# Antibody Fv variants against intestinal fatty acid-binding protein

Target, intestinal fatty acid-binding protein: MAFNGTWKIEKNENYEKFMEAMGVNVMKRKLGAHDNLKLTIQQDGNKFLVKESSNFRTIDIEFTLGVSFEYSLADGTELSGSWNLEGNKLVGTFTRKDNGKVLTAYREIVGSELIQTYVYEGVEAKRIFKKE

Starting Fv: VH: QVQLVQSGAEVKKPGSSVKVSCKASGYTFTSWTISWVRQAPGQGLEWMGRINPSRGTINYAQKFQGRVTITADKSTSTAYMELSSLRSEDTAVYYCARSPRGRNSGARLNYWGQGTTVTVSS VL: QSVLTQPPSASGTPGQRVTISCSGSSSNIGAYGVNWYQQLPGTAPKLLIYDNFFNGRGVPDRFSGSKSGTSASLAISGLQSEDEADYYCAAWDKSLGEGVFGGGIKLTVL

Backbone model:
């Protein structure tokens, strides 16, 4: 499965502006921009286990494609939504429980990189990971 | 909206067992874990253990290993903590609390039940 | 007794800034985020600060957290009489495989 493996954050594009649009204060945005995030992804059919490991926390995220679940971002924002596979791209649509607004996320393998894209309120950011 | 409602106060004799329930509502029960924390009169907080209801995986604090059993019923969104071989030192308020699913997040308790007073006396 | 060490009490006057400390080790505070709880008399604890820095739900910015090495601090600025409570630090401990708490600190507002 193309997503399987351990992926280490290499660079961010527009991530601080995305966090600002999400309402993250300046101190937390600076911390988030340098969180040394690793993703360990294991896919078994439609089921995913994603372990997020950063300077702040390690959390397990389990989901089944097309099945709604809840998840907390590092800043405490709680999301409800699901991931779907469209071709070779994971497409996530999440609603913020605090305000009802939609966060869209994508995960895609391009060459040797995992590209995680976020879109919120017209602001797009990318987090680019290399396989470890 | 998120609520954890615990069972009522109990009075127990030494050597018996107590089982405290924690009914969750207002969120997706299987997306989070439930931790149990107790507090003896005039004392601090003690972490007892946690359960991931989705996987059924459990961590117990070493102090309670062998006496505590933590379970969850997904169909009723209810977690349980049973403490056996009760002693007077087990007199405490017992809390359930919600935490994220990561093992390392078990001390991050963002919603708490109201507490259940358990009194162990002869 | 407690895996994390806190002084037993602290005090301050309204309007002042108070700092509450918590000491741990490389297996807990040195490795993982520190969470802070406020407990008013007769009530369940409330999450004030999580993962060292982030404020819990509805917690005003006059509460702030910090961490240096194996020690953490909770600062309360603009001290108010309703801040009189017990305060606990907590973290995960990788050696024990469990959550650990400080012994708690009683804050008195004079």
């Amino acid at each position: 499965m193309a997503f399987n493996g351990t992926w280490k954050i290499e660079k961010n594009e527009n991530y601080e502006k995305f966090m600002e649009a999400m309402g993250v204060n300046v101190m937390k945005r600076k911390l988030g921009a340098h969180d040394n995030l690793k993703l360990t992804i294991q896919q078994d059919g439609n089921k995913f286990l994603v372990k997020e490991s950063s300077n702040f926390r390690t959390i397990d995220i389990e989901f089944t494609l097309g099945v709604s679940f809840e998840y907390s971002l590092a800043d405490g924002t709680e999301l409800s939504g699901s991931w779907n596979l469209e071709g070779n791209k994971l497409v996530g649509t999440f609603t913020r429980k605090d305000n009802g607004k939609v966060l869209t996320a994508y995960r895609e393998i391009v060459g040797s990189e995992l590209i995680q894209t976020y879109v919120y309120e017209g602001v797009e950011a990318k987090r680019i990971f290399k396989k470890e | 909206q998120v609520q954890l409602v615990q069972s009522g106060a109990e009075v127990k004799k030494p050597g018996s067992s107590v089982k405290v329930s924690c009914k969750a509502s207002g969120y997706t029960f299987t997306s989070w874990t439930i931790s149990w924390v107790r507090q003896a009169p005039g004392q601090g907080l003690e972490w007892m253990g946690r359960i991931n209801p989705s996987r059924g995986t459990i961590n117990y604090a070493q102090k309670f290993q062998g006496r505590v059993t933590i379970t969850a019923d997904k169909s009723t969104s209810t977690a349980y903590m049973e403490l056996s071989s009760l002693r007077s030192e087990d007199t405490a308020v017992y809390y359930c609390a919600r935490s994220p699913r990561g093992r390392n997040s078990g001390a991050r308790l963002n919603y708490w039940g109201q507490g259940t007073t358990v009194t162990v006396s002869s | 007794q407690s895996v994390l060490t806190q002084p037993p009490s602290a005090s301050g006057t309204p309007g002042q800034r108070v700092t509450i400390s918590c000491s741990g080790s490389s297996s807990n505070i040195g490795a993982y985020g520190v969470n802070w709880y406020q407990q008013l008399p007769g009530t369940a604890p409330k999450l004030l600060i999580y993962d060292n820095f982030f404020n819990g739900r509805g917690v005003p910015d006059r509460f702030s957290g910090s961490k240096s090495g194996t020690s953490a601090s909770l600062a309360i600025s603009g001290l108010q009489s309703e801040d009189e409570a017990d305060y606990y630090c907590a973290a995960w401990d990788k050696s024990l495989g469990e959550g650990v708490f400080g012994g708690g600190i009683k804050l008195t507002v004079l």

The site lies mainly on the target's β-strands, spanning Arg57 to Glu62, Phe69 to Ser72, and Glu78. It extends to nearby target loops, including Phe56 and Asp75, and to the helical residues Lys28 and Leu31. The heavy chain faces the strands, while the light chain reaches the loops and helix. Residues are numbered sequentially along each chain.

All structures and effects on binding described here are computational predictions, and none is measured. Each round makes one mutation in the parent, the best design up to that point.

## CDR-L2 and CDR-H3

In round 1, light-chain F54V makes predicted affinity fall sharply. The parent's phenylalanine rests against target Lys28, whereas the variant cannot be placed reliably on the target. An aromatic ring can cover the aliphatic part of a lysine, and valine is probably too short to do so here.

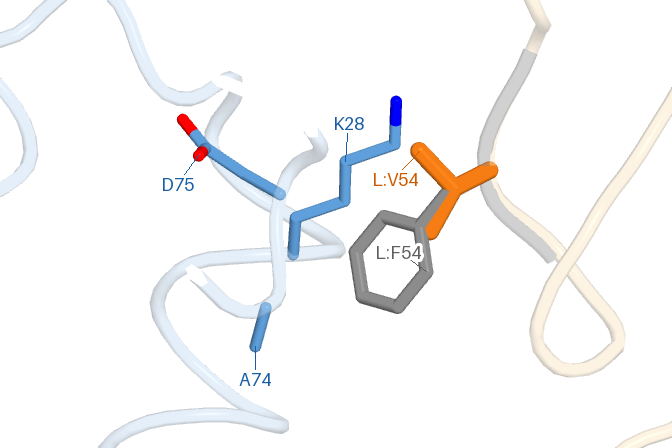
Light-chain F54V is overlaid on the parent's pose, with the old side chain in gray, the new one in orange and target Lys28, Ala74 and Asp75 in blue. Each close-up shows one of several predicted models, with close polar atoms joined by dashes; only those that persist from model to model count as bonds in the text.

Round 2, heavy-chain P100F, is predicted to be strongly damaging. Proline packs against target Ile59, and with phenylalanine no dependable complex emerges. Although isoleucine is a natural partner for a hydrophobic group, the space beside it may not admit a large, rigid ring.

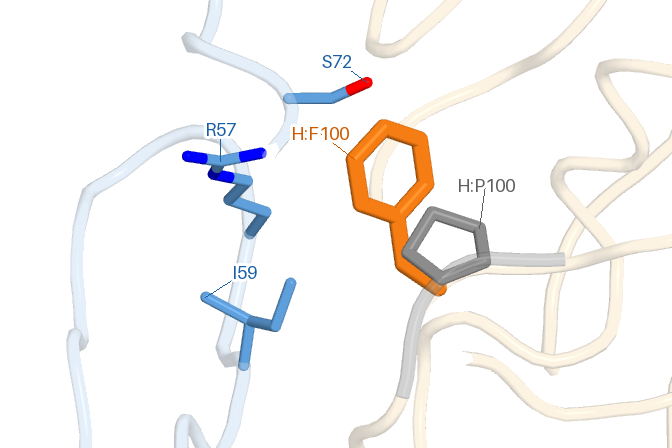
Heavy-chain P100F is shown with target Arg57, Ile59 and Ser72.

With heavy-chain Y111Q in round 3, predicted affinity falls steeply. The tyrosine only grazes target Glu78, yet the variant's binding mode is uncertain. So slight a contact does not explain the loss, and the ring may instead support the base of CDR-H3.

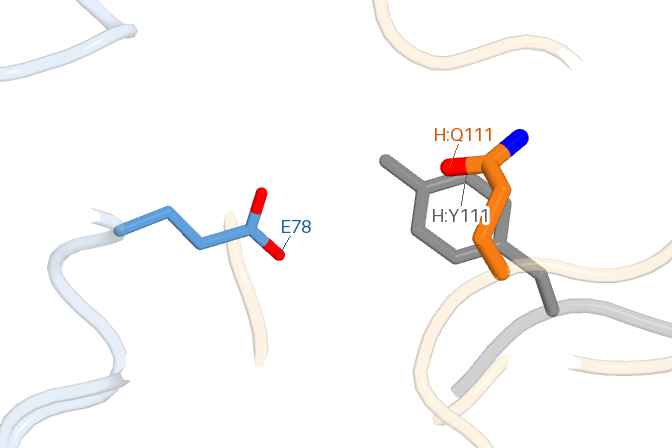
Heavy-chain Y111Q is shown beside target Glu78.

Round 4 introduces heavy-chain N104R, which is predicted to be severely damaging. Asparagine lies against target Thr58, while the arginine variant has no well-defined placement. CDR-H3 is already rich in arginine, with heavy-chain Arg108 close to target Arg57, so another long, positive side chain may bring crowding or repulsion.

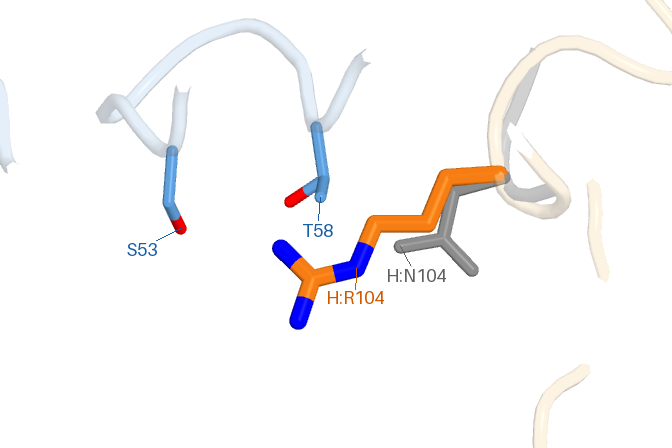
Heavy-chain N104R is overlaid on the parent's pose near target Ser53 and Thr58.

In round 5, light-chain D51F causes a large fall in predicted affinity. Aspartate makes marginal contact with target Phe56 and Arg57, and phenylalanine leaves the complex unresolved. The carboxylate may complement the nearby positive charge or help shape CDR-L2, roles that a nonpolar group would fill poorly. The starting Fv remains the parent.

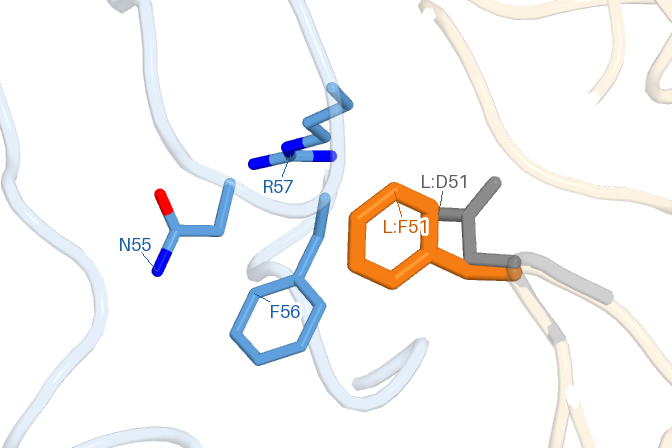
Light-chain D51F is overlaid on the parent's pose near target Asn55, Phe56 and Arg57.

## CDR-H1 at target Glu70

In round 6, heavy-chain T28I makes predicted affinity rise. Threonine packs against target Glu70 and hydrogen-bonds to it through both side chain and backbone. Isoleucine gives up the hydroxyl, keeps the backbone bond and spreads its packing across target Ser68, Phe69 and Glu70. Heavy-chain Trp32 also gains contact with target Tyr71. The broader packing appears to outweigh the lost hydrogen bond, and this variant becomes the parent.

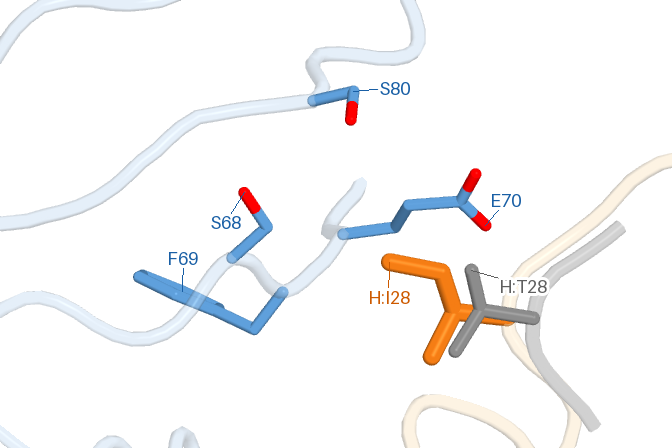
Heavy-chain T28I is shown with target Ser68, Phe69, Glu70 and Ser80.

## Around target Phe56 to Thr58

Round 7, heavy-chain N104G, is predicted to be tolerated, with essentially no change. Glycine retains only a trace of the asparagine's packing against target Thr58, so that contact seems dispensable. This suggests that arginine's penalty in round 4 comes from added bulk or charge. The parent keeps asparagine.

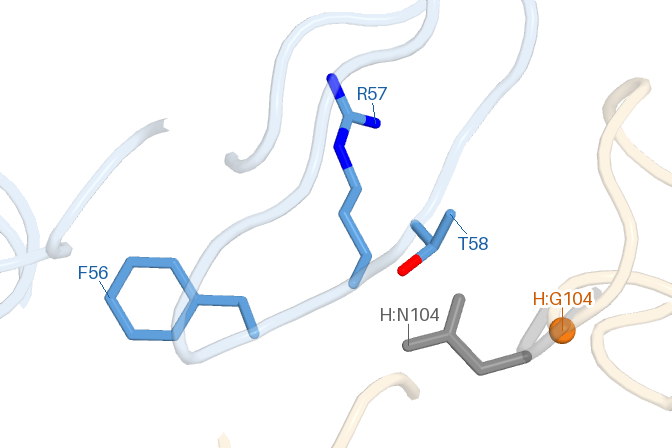
Heavy-chain N104G is shown with target Phe56, Arg57 and Thr58.

Light-chain D51A, in round 8, is predicted to be highly damaging. Aspartate's glancing contacts with target Phe56 and Arg57 give way to an uncertain binding mode. Because small alanine and bulky phenylalanine both fare badly, loss of the carboxylate is a likelier cause than size, though the direct contacts are too slight to establish its role.

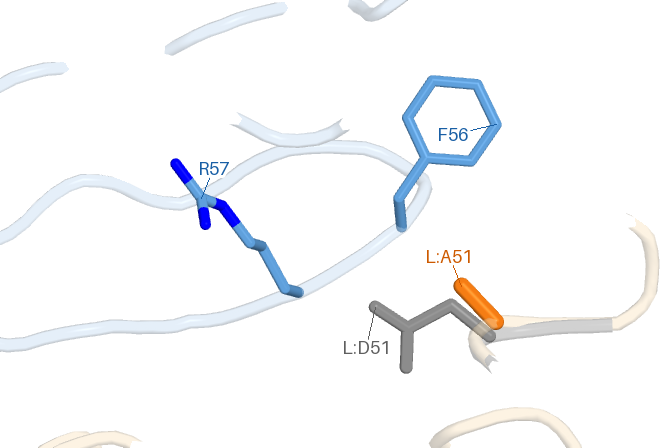
Light-chain D51A is overlaid on the parent's pose near target Phe56 and Arg57.

Round 9 makes light-chain F53L, and predicted affinity falls. Phenylalanine spans target Leu31 in the helix and Phe56 in a loop. Leucine still meets target Leu31 but trades Phe56 for Lys28. The complex stays defined, yet the new contact is apparently a poor substitute for packing between aromatic rings.

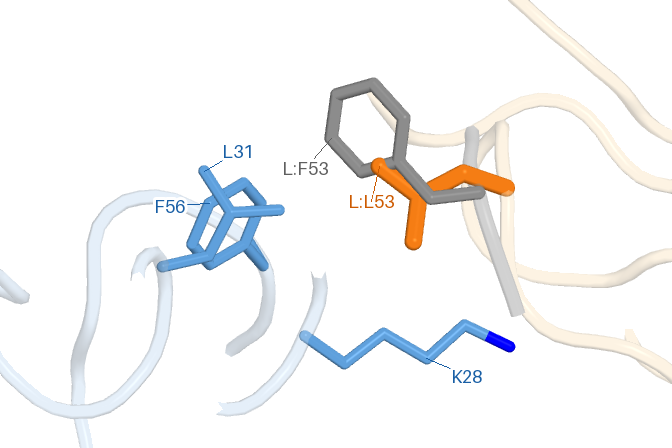
Light-chain F53L is shown with target Lys28, Leu31 and Phe56.

## CDR-H3 and CDR-L1

For heavy-chain Y111N in round 10, predicted affinity falls by a wide margin. Tyrosine's faint contact with target Glu78 again offers little explanation, and the variant has no reliable pose. Neither amide side chain replaces it, which is consistent with a structural role for the ring within the antibody.

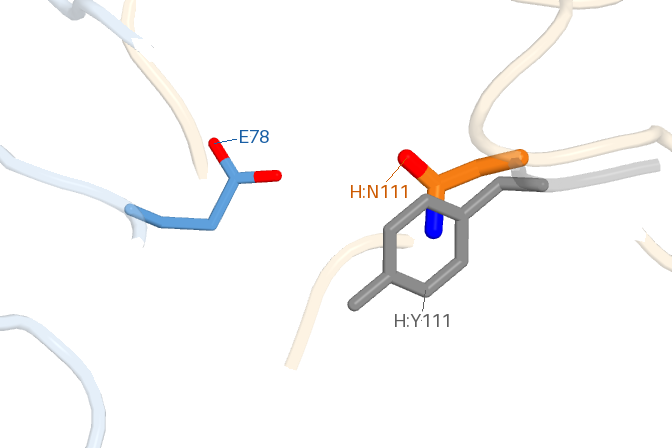
Heavy-chain Y111N is shown beside target Glu78.

In round 11, light-chain Y32N leaves predicted affinity about level. Neither residue holds a persistent contact with the target, which probably explains why this CDR-L1 position accepts the change. The mutation is not carried forward.

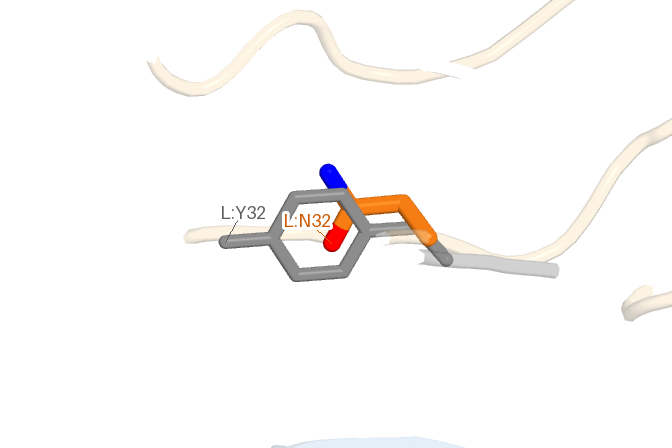
Light-chain Y32N is shown with no target residue near enough to draw.

Round 12, heavy-chain G102T, is predicted to be very damaging. Glycine skims target Thr58, Ile59 and Asp60, whereas the threonine variant cannot be positioned with confidence. A branched side chain may obstruct the loop's approach to the strand, or disfavor a backbone conformation that glycine adopts easily.

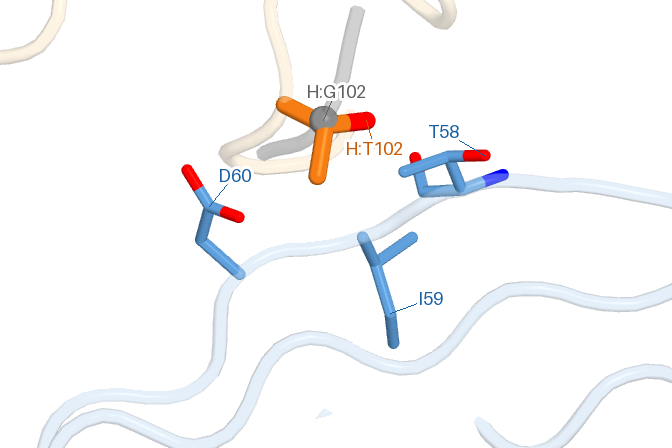
Heavy-chain G102T is overlaid on the parent's pose near target Thr58, Ile59 and Asp60.

## The heavy chain across the strands

With heavy-chain S31V in round 13, predicted affinity falls sharply. Serine packs against target Glu70 and hydrogen-bonds to its backbone, while valine yields no trustworthy complex. Valine cannot make that side-chain bond, and its branching may crowd the strand. The benefit of a nonpolar group at heavy-chain position 28 thus does not extend to this nearby substitution.

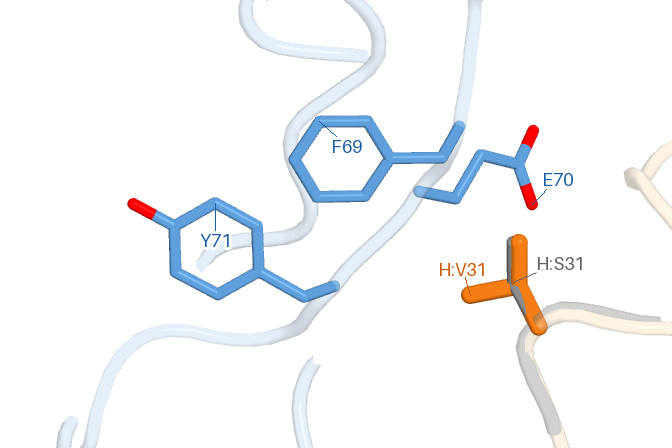
Heavy-chain S31V is overlaid on the parent's pose near target Phe69, Glu70 and Tyr71.

Round 14 introduces heavy-chain W32S, predicted to be severely damaging. Tryptophan hydrogen-bonds to target Glu70 and covers target Glu70, Tyr71, Ser72 and Glu78. With serine, the binding mode is undetermined. The indole combines a broad surface with a hydrogen-bond donor, and serine presumably lacks the reach to replace either.

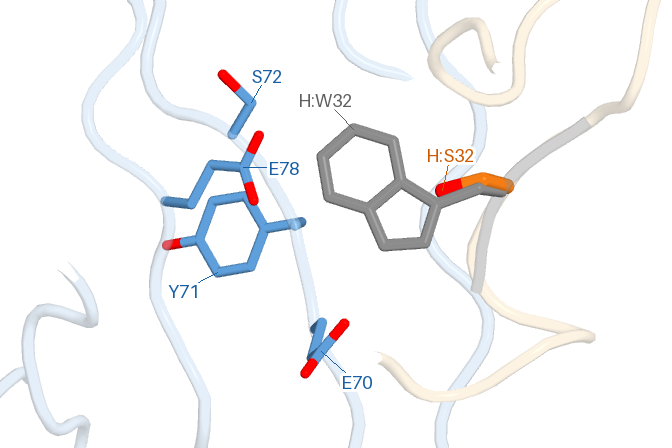
Heavy-chain W32S is overlaid on the parent's pose near target Glu70, Tyr71, Ser72 and Glu78.

In round 15, heavy-chain R101Y brings a steep fall in predicted affinity. Arginine lies against target Glu62 and forms a salt bridge with it, but the tyrosine variant has no dependable placement. Tyrosine preserves bulk without charge, which points to electrostatic pairing as the likely requirement.

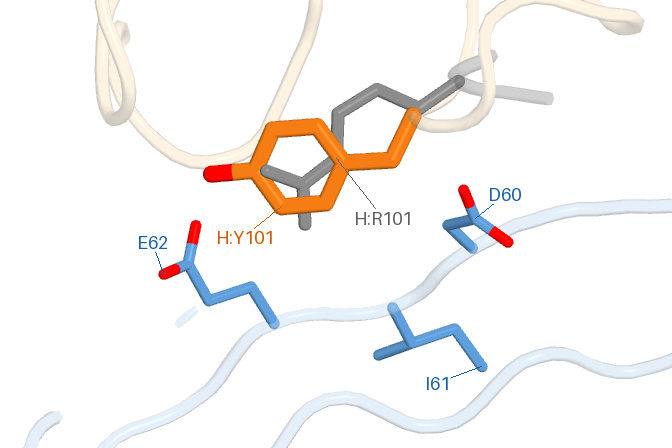
Heavy-chain R101Y is shown with target Asp60, Ile61 and Glu62.

Round 16, heavy-chain P100I, is predicted to be advantageous. In the current parent, proline only brushes target Ile59, and isoleucine packs against it more fully. The gain comes even though heavy-chain Trp32 loses its contact with target Tyr71. Together with round 2, this suggests a space suited to a medium aliphatic side chain but not to phenylalanine. The mutation is retained.

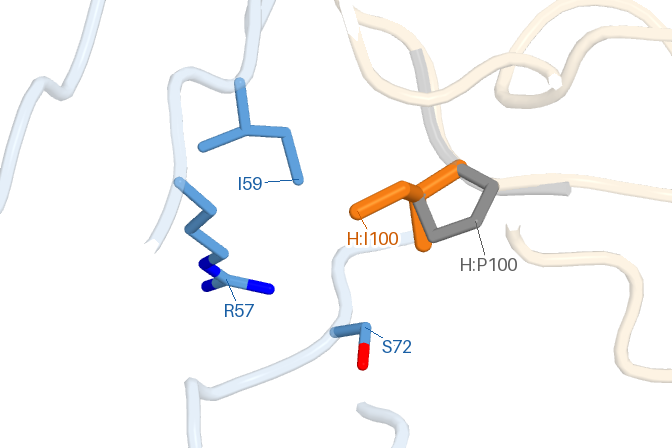
Heavy-chain P100I is shown with target Arg57, Ile59 and Ser72.

## The interface as a whole

The best design of the series carries heavy-chain T28I and P100I. Its predicted affinity is far above that of the starting Fv, and its interface is modelled with confidence.

Final Fv: VH: QVQLVQSGAEVKKPGSSVKVSCKASGYIFTSWTISWVRQAPGQGLEWMGRINPSRGTINYAQKFQGRVTITADKSTSTAYMELSSLRSEDTAVYYCARSIRGRNSGARLNYWGQGTTVTVSS VL: QSVLTQPPSASGTPGQRVTISCSGSSSNIGAYGVNWYQQLPGTAPKLLIYDNFFNGRGVPDRFSGSKSGTSASLAISGLQSEDEADYYCAAWDKSLGEGVFGGGIKLTVL

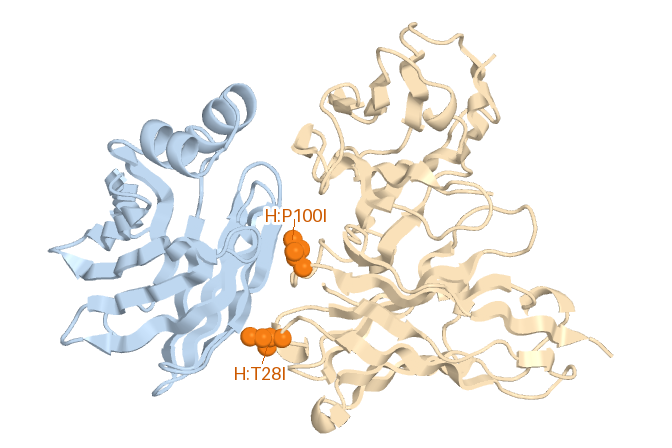
The final complex is shown with the target in pale blue, the Fv in pale orange and the side chains of heavy-chain T28I and P100I as orange spheres.

The predictions favor a binder that combines fitted hydrophobic packing with polar partners for the target's acidic strands. In CDR-H1, this means isoleucine at heavy-chain position 28 over target Ser68 to Glu70, a small hydrogen-bonding residue at position 31, and a broad aromatic donor at position 32. In CDR-H3, it means a medium aliphatic residue at heavy-chain position 100 against target Ile59, a positive charge at 101 for target Glu62, and glycine at 102. Salt bridges from heavy-chain Arg55 to target Glu62 and from heavy-chain Arg98 to target Glu78 fit this pattern, although no round tests them.

On the light chain, the predictions favor aromatic rings at position 53, against target Leu31 and Phe56, and at position 54, against target Lys28 and Asp75. They also favor keeping light-chain Asp51 and heavy-chain Tyr111 despite their sparse contacts. There is some latitude at light-chain position 32, which accepts asparagine, and at heavy-chain position 104, which accepts glycine. The changes predicted to be worth avoiding include a large ring at heavy-chain position 100, arginine at 104, added bulk at 102, and loss of the polar contacts made by heavy-chain Ser31, Trp32 and Arg101.